Substitutions in a minibinder against a bacterial effector binding domain

A tryptophan in a loop near the end of the target chain marked the site studied here, alongside a helical stretch bearing a second tryptophan and strands bearing further aromatic residues. The target was a bacterial transcription activator effector binding domain-containing protein from Planctomycetales, and the binder was a 69-residue minibinder. All structures and effects on binding described here were predicted by computation, and none is an experimental finding.

Target sequence: MNIDVSTVPFRVTLFGYRGSIKNGIVHTSAKPLMDKMWKEVQDRRIKTAGINHWVYLPDSMIFTGIELKEPTTTDVGTLETLGVSLDRYVRYLHVGPYSTLGAIWRQLMEELEQRGEKPQYPHLEIYEHWNADEAKCETTILIGLA

Starting binder sequence: RKSTGVIELNDLGMAIYQEGDTLVLIDGDSVETFDADKLTKEDIEKINEFAEKIRKTSDTVYRYIPFYH

Backbone model:
């Protein structure tokens, strides 16, 4: 598997909610956070490109968030803020079904271990583009490195 | 494709919505449906073109999130 390690700074400010991942079950933990976030976006008519970011944090925490088009002038209500700053990280574009994301994560982590690389939180899953043909869905994986 | 709910929605009410095996496209008074399990290549092109139209026409107020990993 080809792994691209980037040192181009990645910076994003996200608005959403954080919560605990229970029993290692990411999707059931993430869904309530995302639904709460999108409800706040709808209720306040917040302007966003709508690119969902799942951010994996220490202590089995996850943050589900989006970027805002006008963050300095938007009333964000109860949305929480998370600043992400990566200076060295794996960048991997997955093109394919969401059902294969788990296998891709395992392959990336195994390759990093074989190279002696040490993952360092945060890590991101960025849902770049939905396609009605699931083979063409685009998801970016960022894995922070020491 | 077992998800039920909104896939795309903008603040003008243009939407792609899935209910079970039925995919629904809403553009004002126009409603078009597809069997999500039997999409032809032509159907896929039409649906993706409409998704792009939703995003270009107005602000997005909801976007689909996969529920497993």
């Amino acid at each position: 598997m080809n792994i691209d390690v980037s040192t181009v700074p990645f910076r994003v400010t996200l608005f959403g909610y954080r919560g605990s991942i229970k029993n290692g079950i990411v999707h059931t933990s993430a869904k309530p956070l995302m639904d709460k976030m999108w409800k706040e976006v709808q209720d306040r008519r917040i302007k966003t490109a709508g690119i969902n970011h799942w951010v994996y944090l220490p202590d089995s925490m996850i943050f589900t968030g989006i970027e805002l088009k006008e963050p300095t002038t938007t009333d964000v209500g109860t949305l929480e803020t998370l600043g992400v700053s990566l200076d060295r990280y794996v960048r991997y574009l997955h093109v394919g079904p969401y059902s294969t994301l788990g296998a891709i994560w395992r392959q990336l982590m195994e390759e990093l271990e074989q190279r002696g690389e040490k993952p360092q939180y945060p890590h991101l899953e960025i849902y770049e583009h939905w396609n009605a043909d699931e083979a063409k869905c685009e998801t970016t994986i960022l894995i922070g490195l020491a | 494709r077992k998800s039920t709910g909104v896939i795309e929605l903008n603040d003008l009410g243009m939407a792609i919505y899935q209910e079970g095996d039925t995919l629904v496209l809403i553009d004002g008074d126009s409603v078009e449906t597809f069997d999500a399990d039997k999409l032809t290549k032509e159907d896929i092109e039409k649906i993706n073109e409409f998704a792009e139209k939703i995003r270009k026409t107005s602000d997005t107020v909801y976007r689909y999130i996969p529920f497993y990993h």

In the starting model, binder Ile7 on the first strand and Ile44, Ile47 and Asn48 on the first helix met the target loop from Trp130 to Asp133. The binder's tail, from Asp59 onward, ran past target Lys47, Trp38, Asn52 and His27. Each variant was made from the working design, the best obtained up to that point, and compared with it.

With Thr60Ile, the binder was expected to bind more tightly. In the loop before its fifth strand, threonine had grazed target Thr48 and Ala49, and isoleucine touched Lys47 and Thr48 just as lightly. Hydrogen bonds from binder Tyr62 to target Asp35 and from binder Arg63 to the target Gly50 backbone disappeared, so the contacts did not explain the gain. The substitution was carried forward.

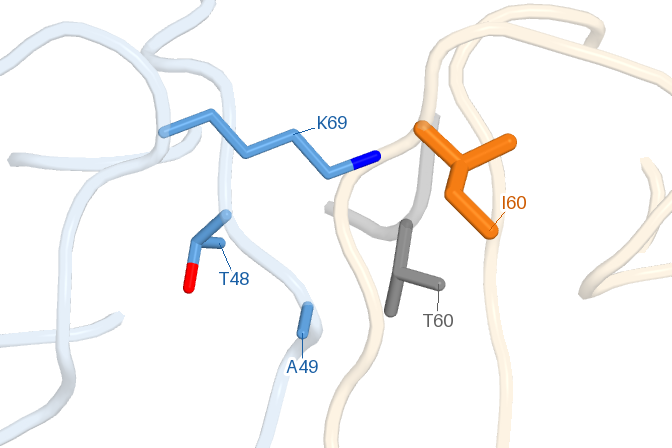
Binder Thr60Ile near target Thr48, Ala49 and Lys69, with the old side chain in gray, the new one in orange and target residues in blue. In every panel, a dashed line is a polar contact in that particular model; the text follows the consensus of the predictions, so the two can differ.

Ile7Ser + Pro66Glu in the binder was expected to lower affinity sharply. Ile7 had rested against target Trp130, while Pro66, in the tail loop, had brushed target Tyr98. The variant could not be placed reliably on the target. Loss of nonpolar contact with the tryptophan or a more flexible tail could have been responsible, and neither substitution was kept.

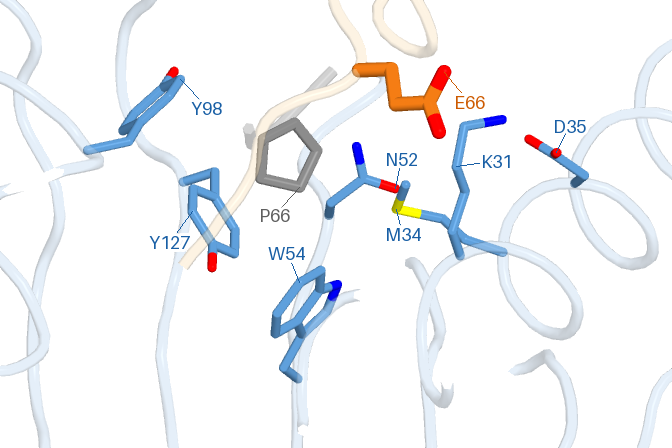
Binder Pro66Glu, laid onto the earlier design's pose, with target residues including Trp54, Tyr98 and Tyr127.

The modeled complex suggested that Ile7Val + Glu8Phe left binding about where it was. On the first strand, the shorter valine still lay against target Trp130, and phenylalanine packed on that ring where glutamate had hardly reached it. Both changes may have been neutral, or their effects may have cancelled. The pair was not adopted.

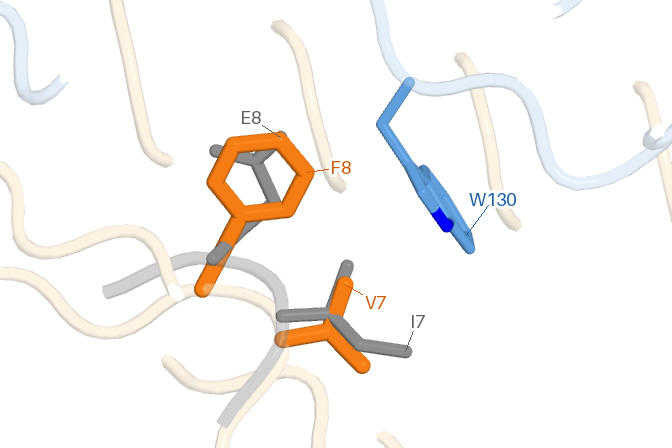
Binder Ile7Val + Glu8Phe beside target Trp130.

Once Val61Tyr + Ile65Pro was introduced, predicted binding became tighter. On the fifth strand, Val61 had only skimmed target Trp38 and Thr48, whereas tyrosine lay against Ala49 and Gly50. In the following loop, Ile65 had made glancing contact with target Asn52 and Tyr98, whereas proline nestled among Met34, Asn52, Trp54 and Tyr127. Binder Leu9 and Ile60 also gained packing on target Trp38, and binder Tyr62 a hydrogen bond to the target Met34 backbone. The tail appeared better seated, although this variant alone could not apportion the credit. Both substitutions entered the working design.

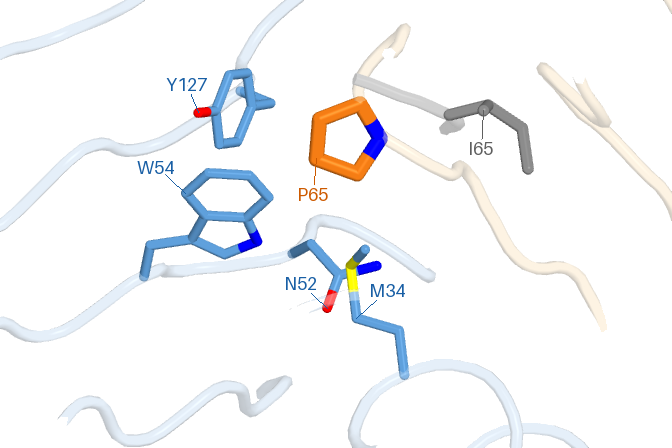
Binder Ile65Pro among target Met34, Asn52, Trp54 and Tyr127.

Following Leu9Glu, the complex showed impaired predicted binding. The first-strand leucine had packed against target Trp38, and glutamate kept that contact while adding a hydrogen bond. However, binder Ile60 lost its packing on Trp38, and binder Tyr62 its contacts with target Met34. A charged group probably suited this nonpolar cluster poorly, and leucine was retained.

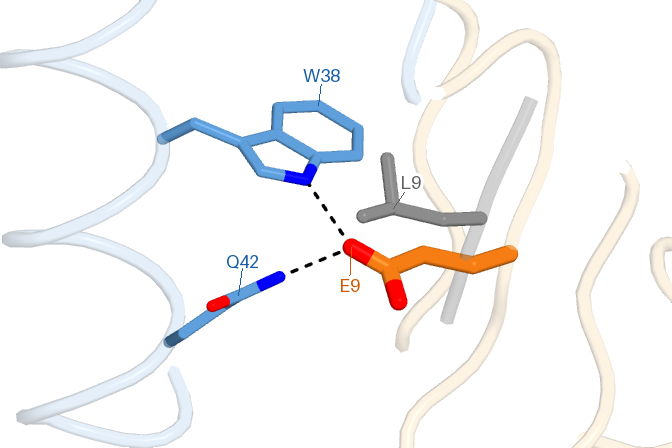
Binder Leu9Glu near target Trp38 and Gln42.

With Ile47Trp + Arg63Ser, the binder was expected to bind much less tightly. Helical Ile47 had contacted target Trp130 and Ala132. Arg63, on the fifth strand, had hydrogen-bonded through its backbone to target Gly50 and Asn52, and through its side chain to the backbones of Tyr127 and Glu128. No dependable binding mode emerged. Tryptophan may have crowded the target loop, or serine may have been too short to replace arginine. Both were discarded.

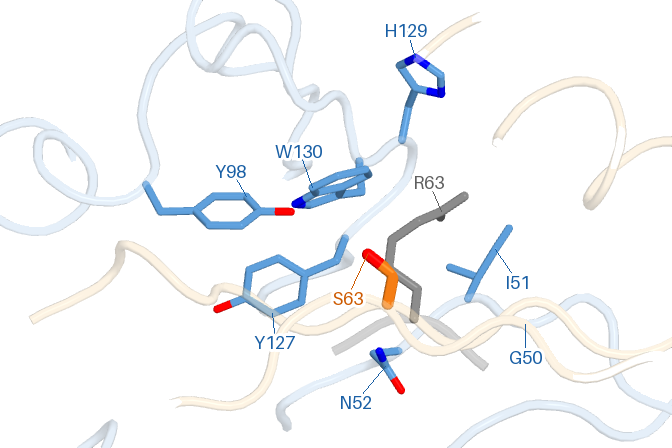
Binder Arg63Ser with target residues including Gly50, Asn52 and Tyr127.

Ile16Met in the binder was expected to reduce affinity greatly. Isoleucine on the second strand had packed against target Trp130, and with methionine the binder's position became uncertain. Since both side chains are nonpolar, the branched shape of isoleucine, or its preference for strands, probably mattered. Ile16 stayed.

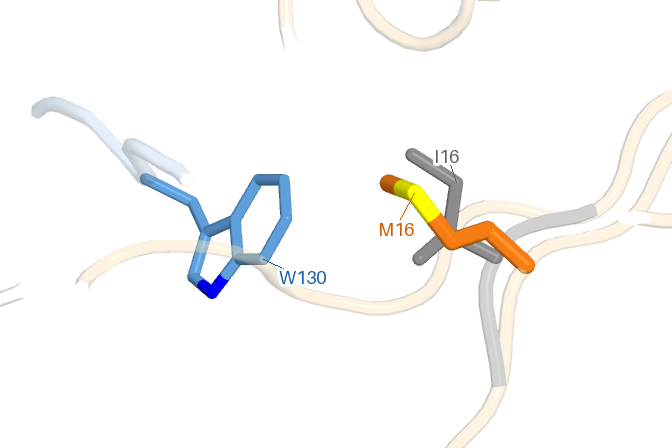
Binder Ile16Met, laid onto the earlier design's pose, beside target Trp130.

The modeled complex suggested that Tyr61Thr, versus the working design, loosened binding. Threonine contacted target Trp38 and Val41 in place of Ala49 and Gly50. Binder Tyr62 and His69 gained packing on target Gly50 and Glu125, respectively, but Tyr62 lost its hold on target Met34, as did binder Ile60 on target Trp38. The smaller residue seemed to shift the strand unfavorably, and tyrosine was kept.

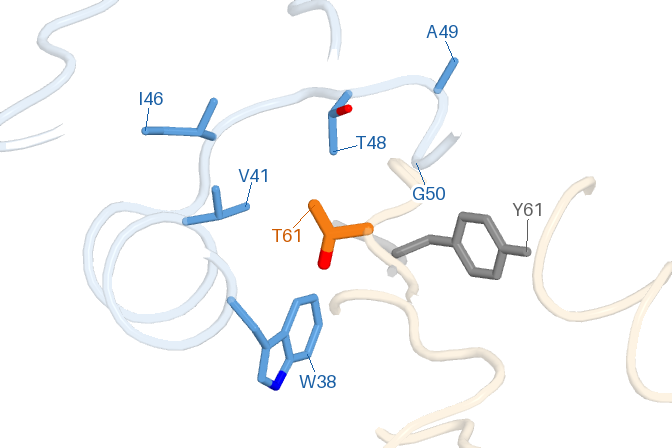
Binder Tyr61Thr with target residues including Trp38, Val41, Ala49 and Gly50.

Once Asn10Tyr + Tyr68His was introduced, the design became a far weaker binder in the prediction. First-strand Asn10 had scarcely reached target Trp38, while Tyr68 in the tail had leaned on target Tyr98 and Ser99. The variant gave no trustworthy arrangement, leaving added bulk at position 10 and a smaller, more polar ring at 68 as possible causes. Neither was retained.

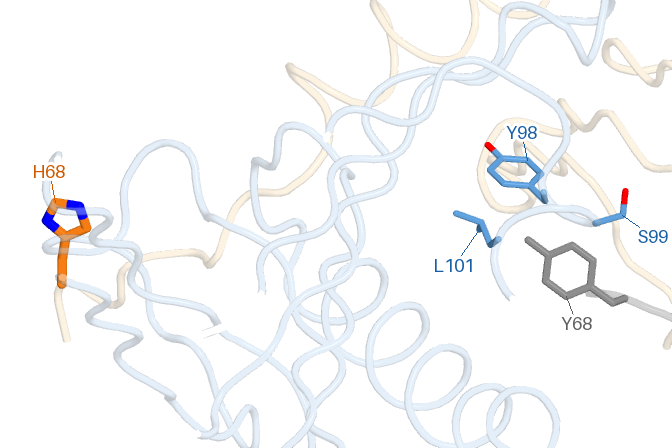
Binder Tyr68His, laid onto the earlier design's pose, near target Tyr98, Ser99 and Leu101.

Following Pro65Ile, the complex showed weaker computed binding. The restored isoleucine still met target Met34 and Trp54 but lacked proline's packing on Asn52 and Tyr127. Binder Tyr62 also lost packing on target Met37 and hydrogen bonds to Asn52 and the Met34 backbone. This reversal isolated a contribution from proline, whose compact ring probably both fitted the pocket and restrained the tail. Pro65 remained.

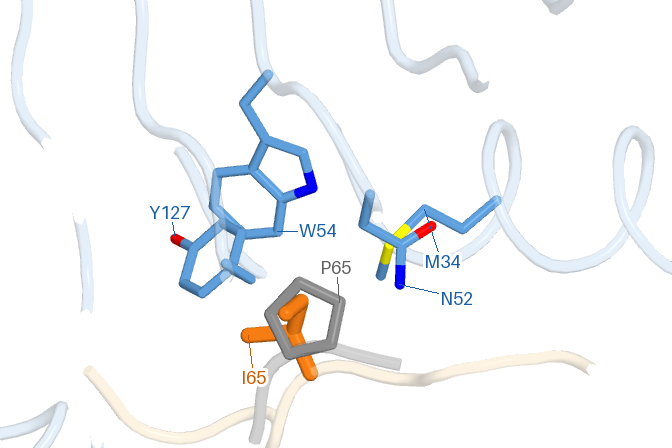
Binder Pro65Ile among target Met34, Asn52, Trp54 and Tyr127.

With Asn48Ser, the binder was expected to bind far less tightly. The helical asparagine had hydrogen-bonded to both target Asn131 and the Ala132 backbone, whereas serine reached only Asn131, apparently being too short to bridge them. Binder Tyr62 also lost its contacts with target Met34, and binder Arg63 its bond to the target Tyr127 backbone. Asparagine was kept.

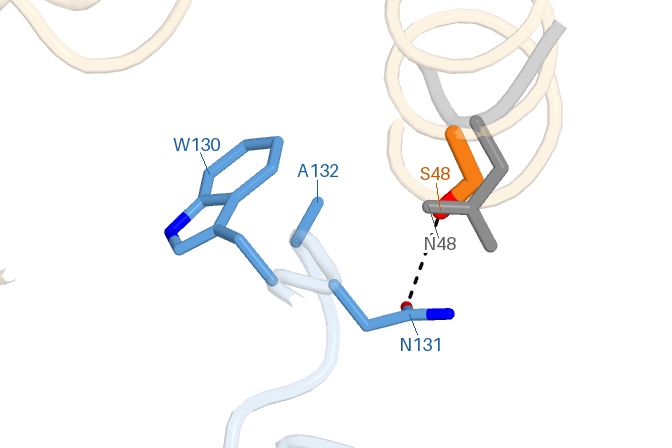
Binder Asn48Ser near target Trp130, Asn131 and Ala132.

Ile7Leu in the binder was expected to lower affinity. Leucine still packed against target Trp130, now joined by binder Glu8, but the links from binder Tyr62 to target Met34 and from binder Arg63 to target Tyr127 were lost. Branching next to the backbone, shared by isoleucine and the valine tried earlier, may have suited this strand better. Ile7 was retained.

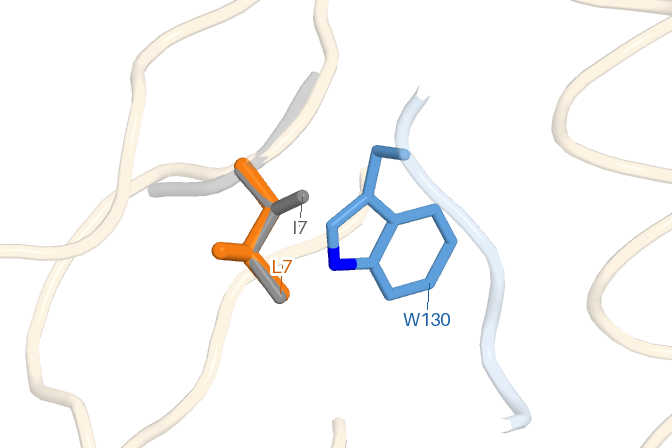
Binder Ile7Leu beside target Trp130.

Modeling suggested that Ile44Asn loosened binding severely relative to the working design. The helical isoleucine had lain against target Ala132 and Asp133, and the variant had no well-defined placement. A polar amide was probably a poor replacement for that nonpolar surface and may also have weakened the helix. The substitution was dropped.

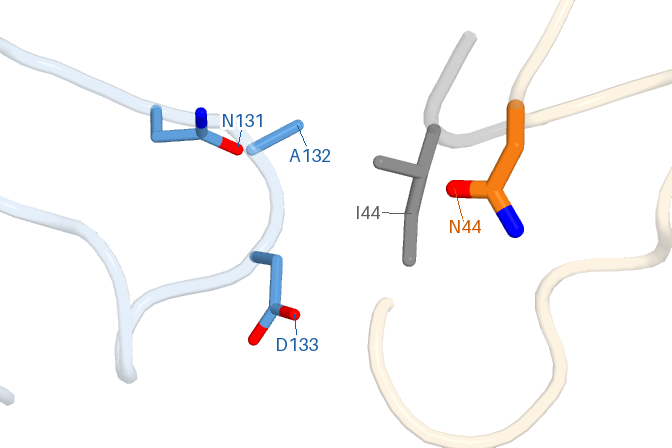
Binder Ile44Asn, laid onto the earlier design's pose, near target Asn131, Ala132 and Asp133.

Once Asn48Tyr + Pro65Trp was introduced, predicted binding became much weaker, and the complex could not be modeled with confidence. Tyrosine replaced the amide that had bonded to target Asn131 and Ala132, while tryptophan may have overfilled proline's pocket beside target Trp54 and Tyr127. Their effects could not be separated, and both were rejected.

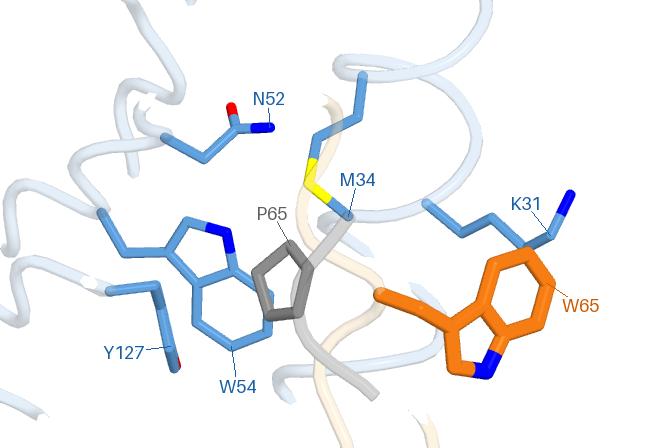
Binder Pro65Trp, laid onto the earlier design's pose, with target residues including Met34, Trp54 and Tyr127.

Following Ser3Tyr, the complex showed improved predicted binding. Neither residue at this loop position made lasting contact with the target. Elsewhere, binder Pro66 gained packing on target Trp130, while binder Tyr61 lost it on target Ala49. The effect was presumably indirect, as the contacts offered no clear explanation. Tyr3 joined the working design.

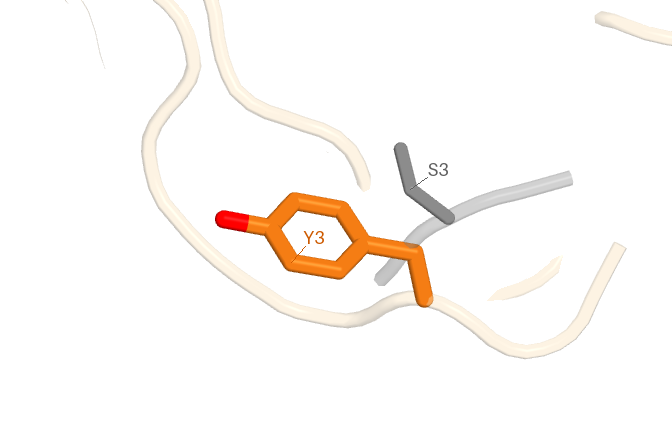
Binder Ser3Tyr, with no target residue near enough to be drawn.

With Leu9Phe + Tyr61Phe, the binder was expected to bind much less tightly. Phe9 packed on target Trp38 as leucine had. Phe61 kept tyrosine's contact with target Gly50 and added packing on Ala49 and a hydrogen bond from its backbone to Thr48. Binder Pro66 lost its packing on target Trp130, but the contacts did not readily account for so large a decline. The pair was set aside.

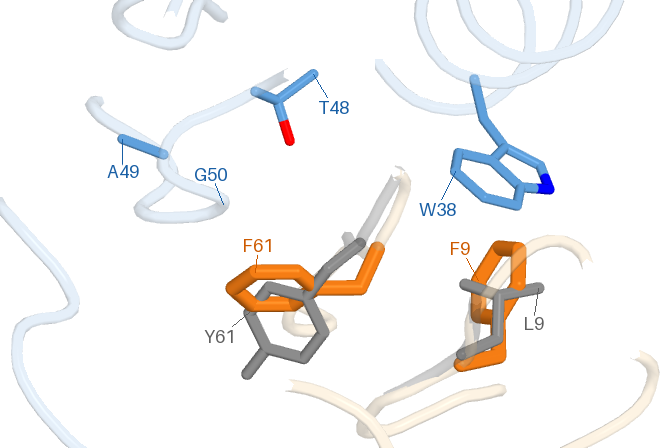
Binder Leu9Phe + Tyr61Phe with target Trp38, Thr48, Ala49 and Gly50.

Ile44His + Phe67Tyr in the binder was expected to lower affinity steeply. Histidine preserved isoleucine's contacts with target Ala132 and Asp133. In the tail, Phe67 had sat among target His27, Trp54, Tyr98 and Tyr127, whereas tyrosine packed only on Trp54. The added hydroxyl may have fitted this aromatic pocket poorly, although histidine could also have contributed. Neither was kept.

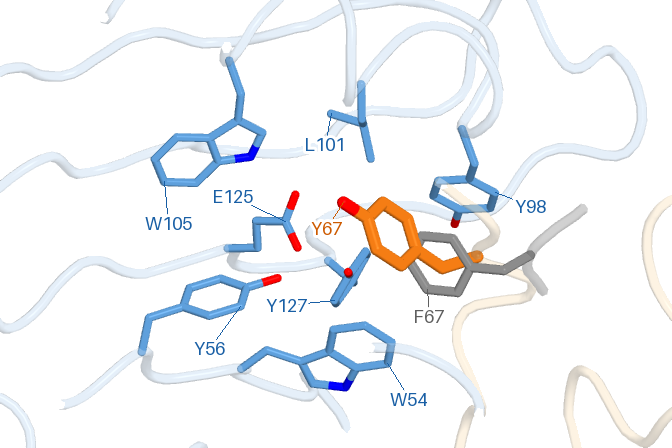
Binder Phe67Tyr with target residues including Trp54, Tyr98 and Tyr127.

The best design overall carried Ser3Tyr + Thr60Ile + Val61Tyr + Ile65Pro. It was predicted to bind far better than the starting design, and its interface was modeled with confidence.

Final binder sequence: RKYTGVIELNDLGMAIYQEGDTLVLIDGDSVETFDADKLTKEDIEKINEFAEKIRKTSDIYYRYPPFYH

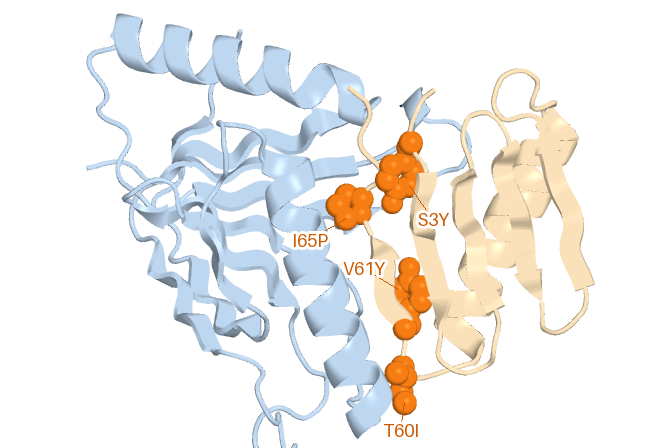
The whole final complex, with the target in pale blue, the binder in pale orange and side chains that differ from the start as orange spheres.

Taken together, the predictions favored a binder that held two regions of the target. At the first, binder Ile7, Ile16, Ile47 and Ala51 gave target Trp130 a nonpolar surround, binder Ile44 covered target Ala132 and Asp133, and binder Asn48 supplied an amide long enough to bond to both target Asn131 and Ala132. Shape appeared to count, since isoleucine was preferred even to leucine at binder position 7 and methionine at 16.

At the second, the predictions favored a closely seated tail. Nonpolar Leu9 and Ile60 of the binder met target Trp38, and binder Tyr61 lay on target Gly50. Binder Tyr62 and Tyr64 packed around target Met34, while binder Asp59 formed a salt bridge with target Lys69 and binder Arg63 bonded to the target Tyr127 backbone. A compact proline at binder position 65 and a phenylalanine at 67 suited the surface around target Trp54 and Tyr127. Tyrosine at binder position 3 was also favored, without steady contact.

The predictions argued against glutamate at binder position 9, asparagine at 44, serine at 48, threonine at 61 and isoleucine at 65. Larger aromatic residues at 9, 10, 47, 48 and 65 also fared poorly, though only in pairs, so their individual costs remained unresolved.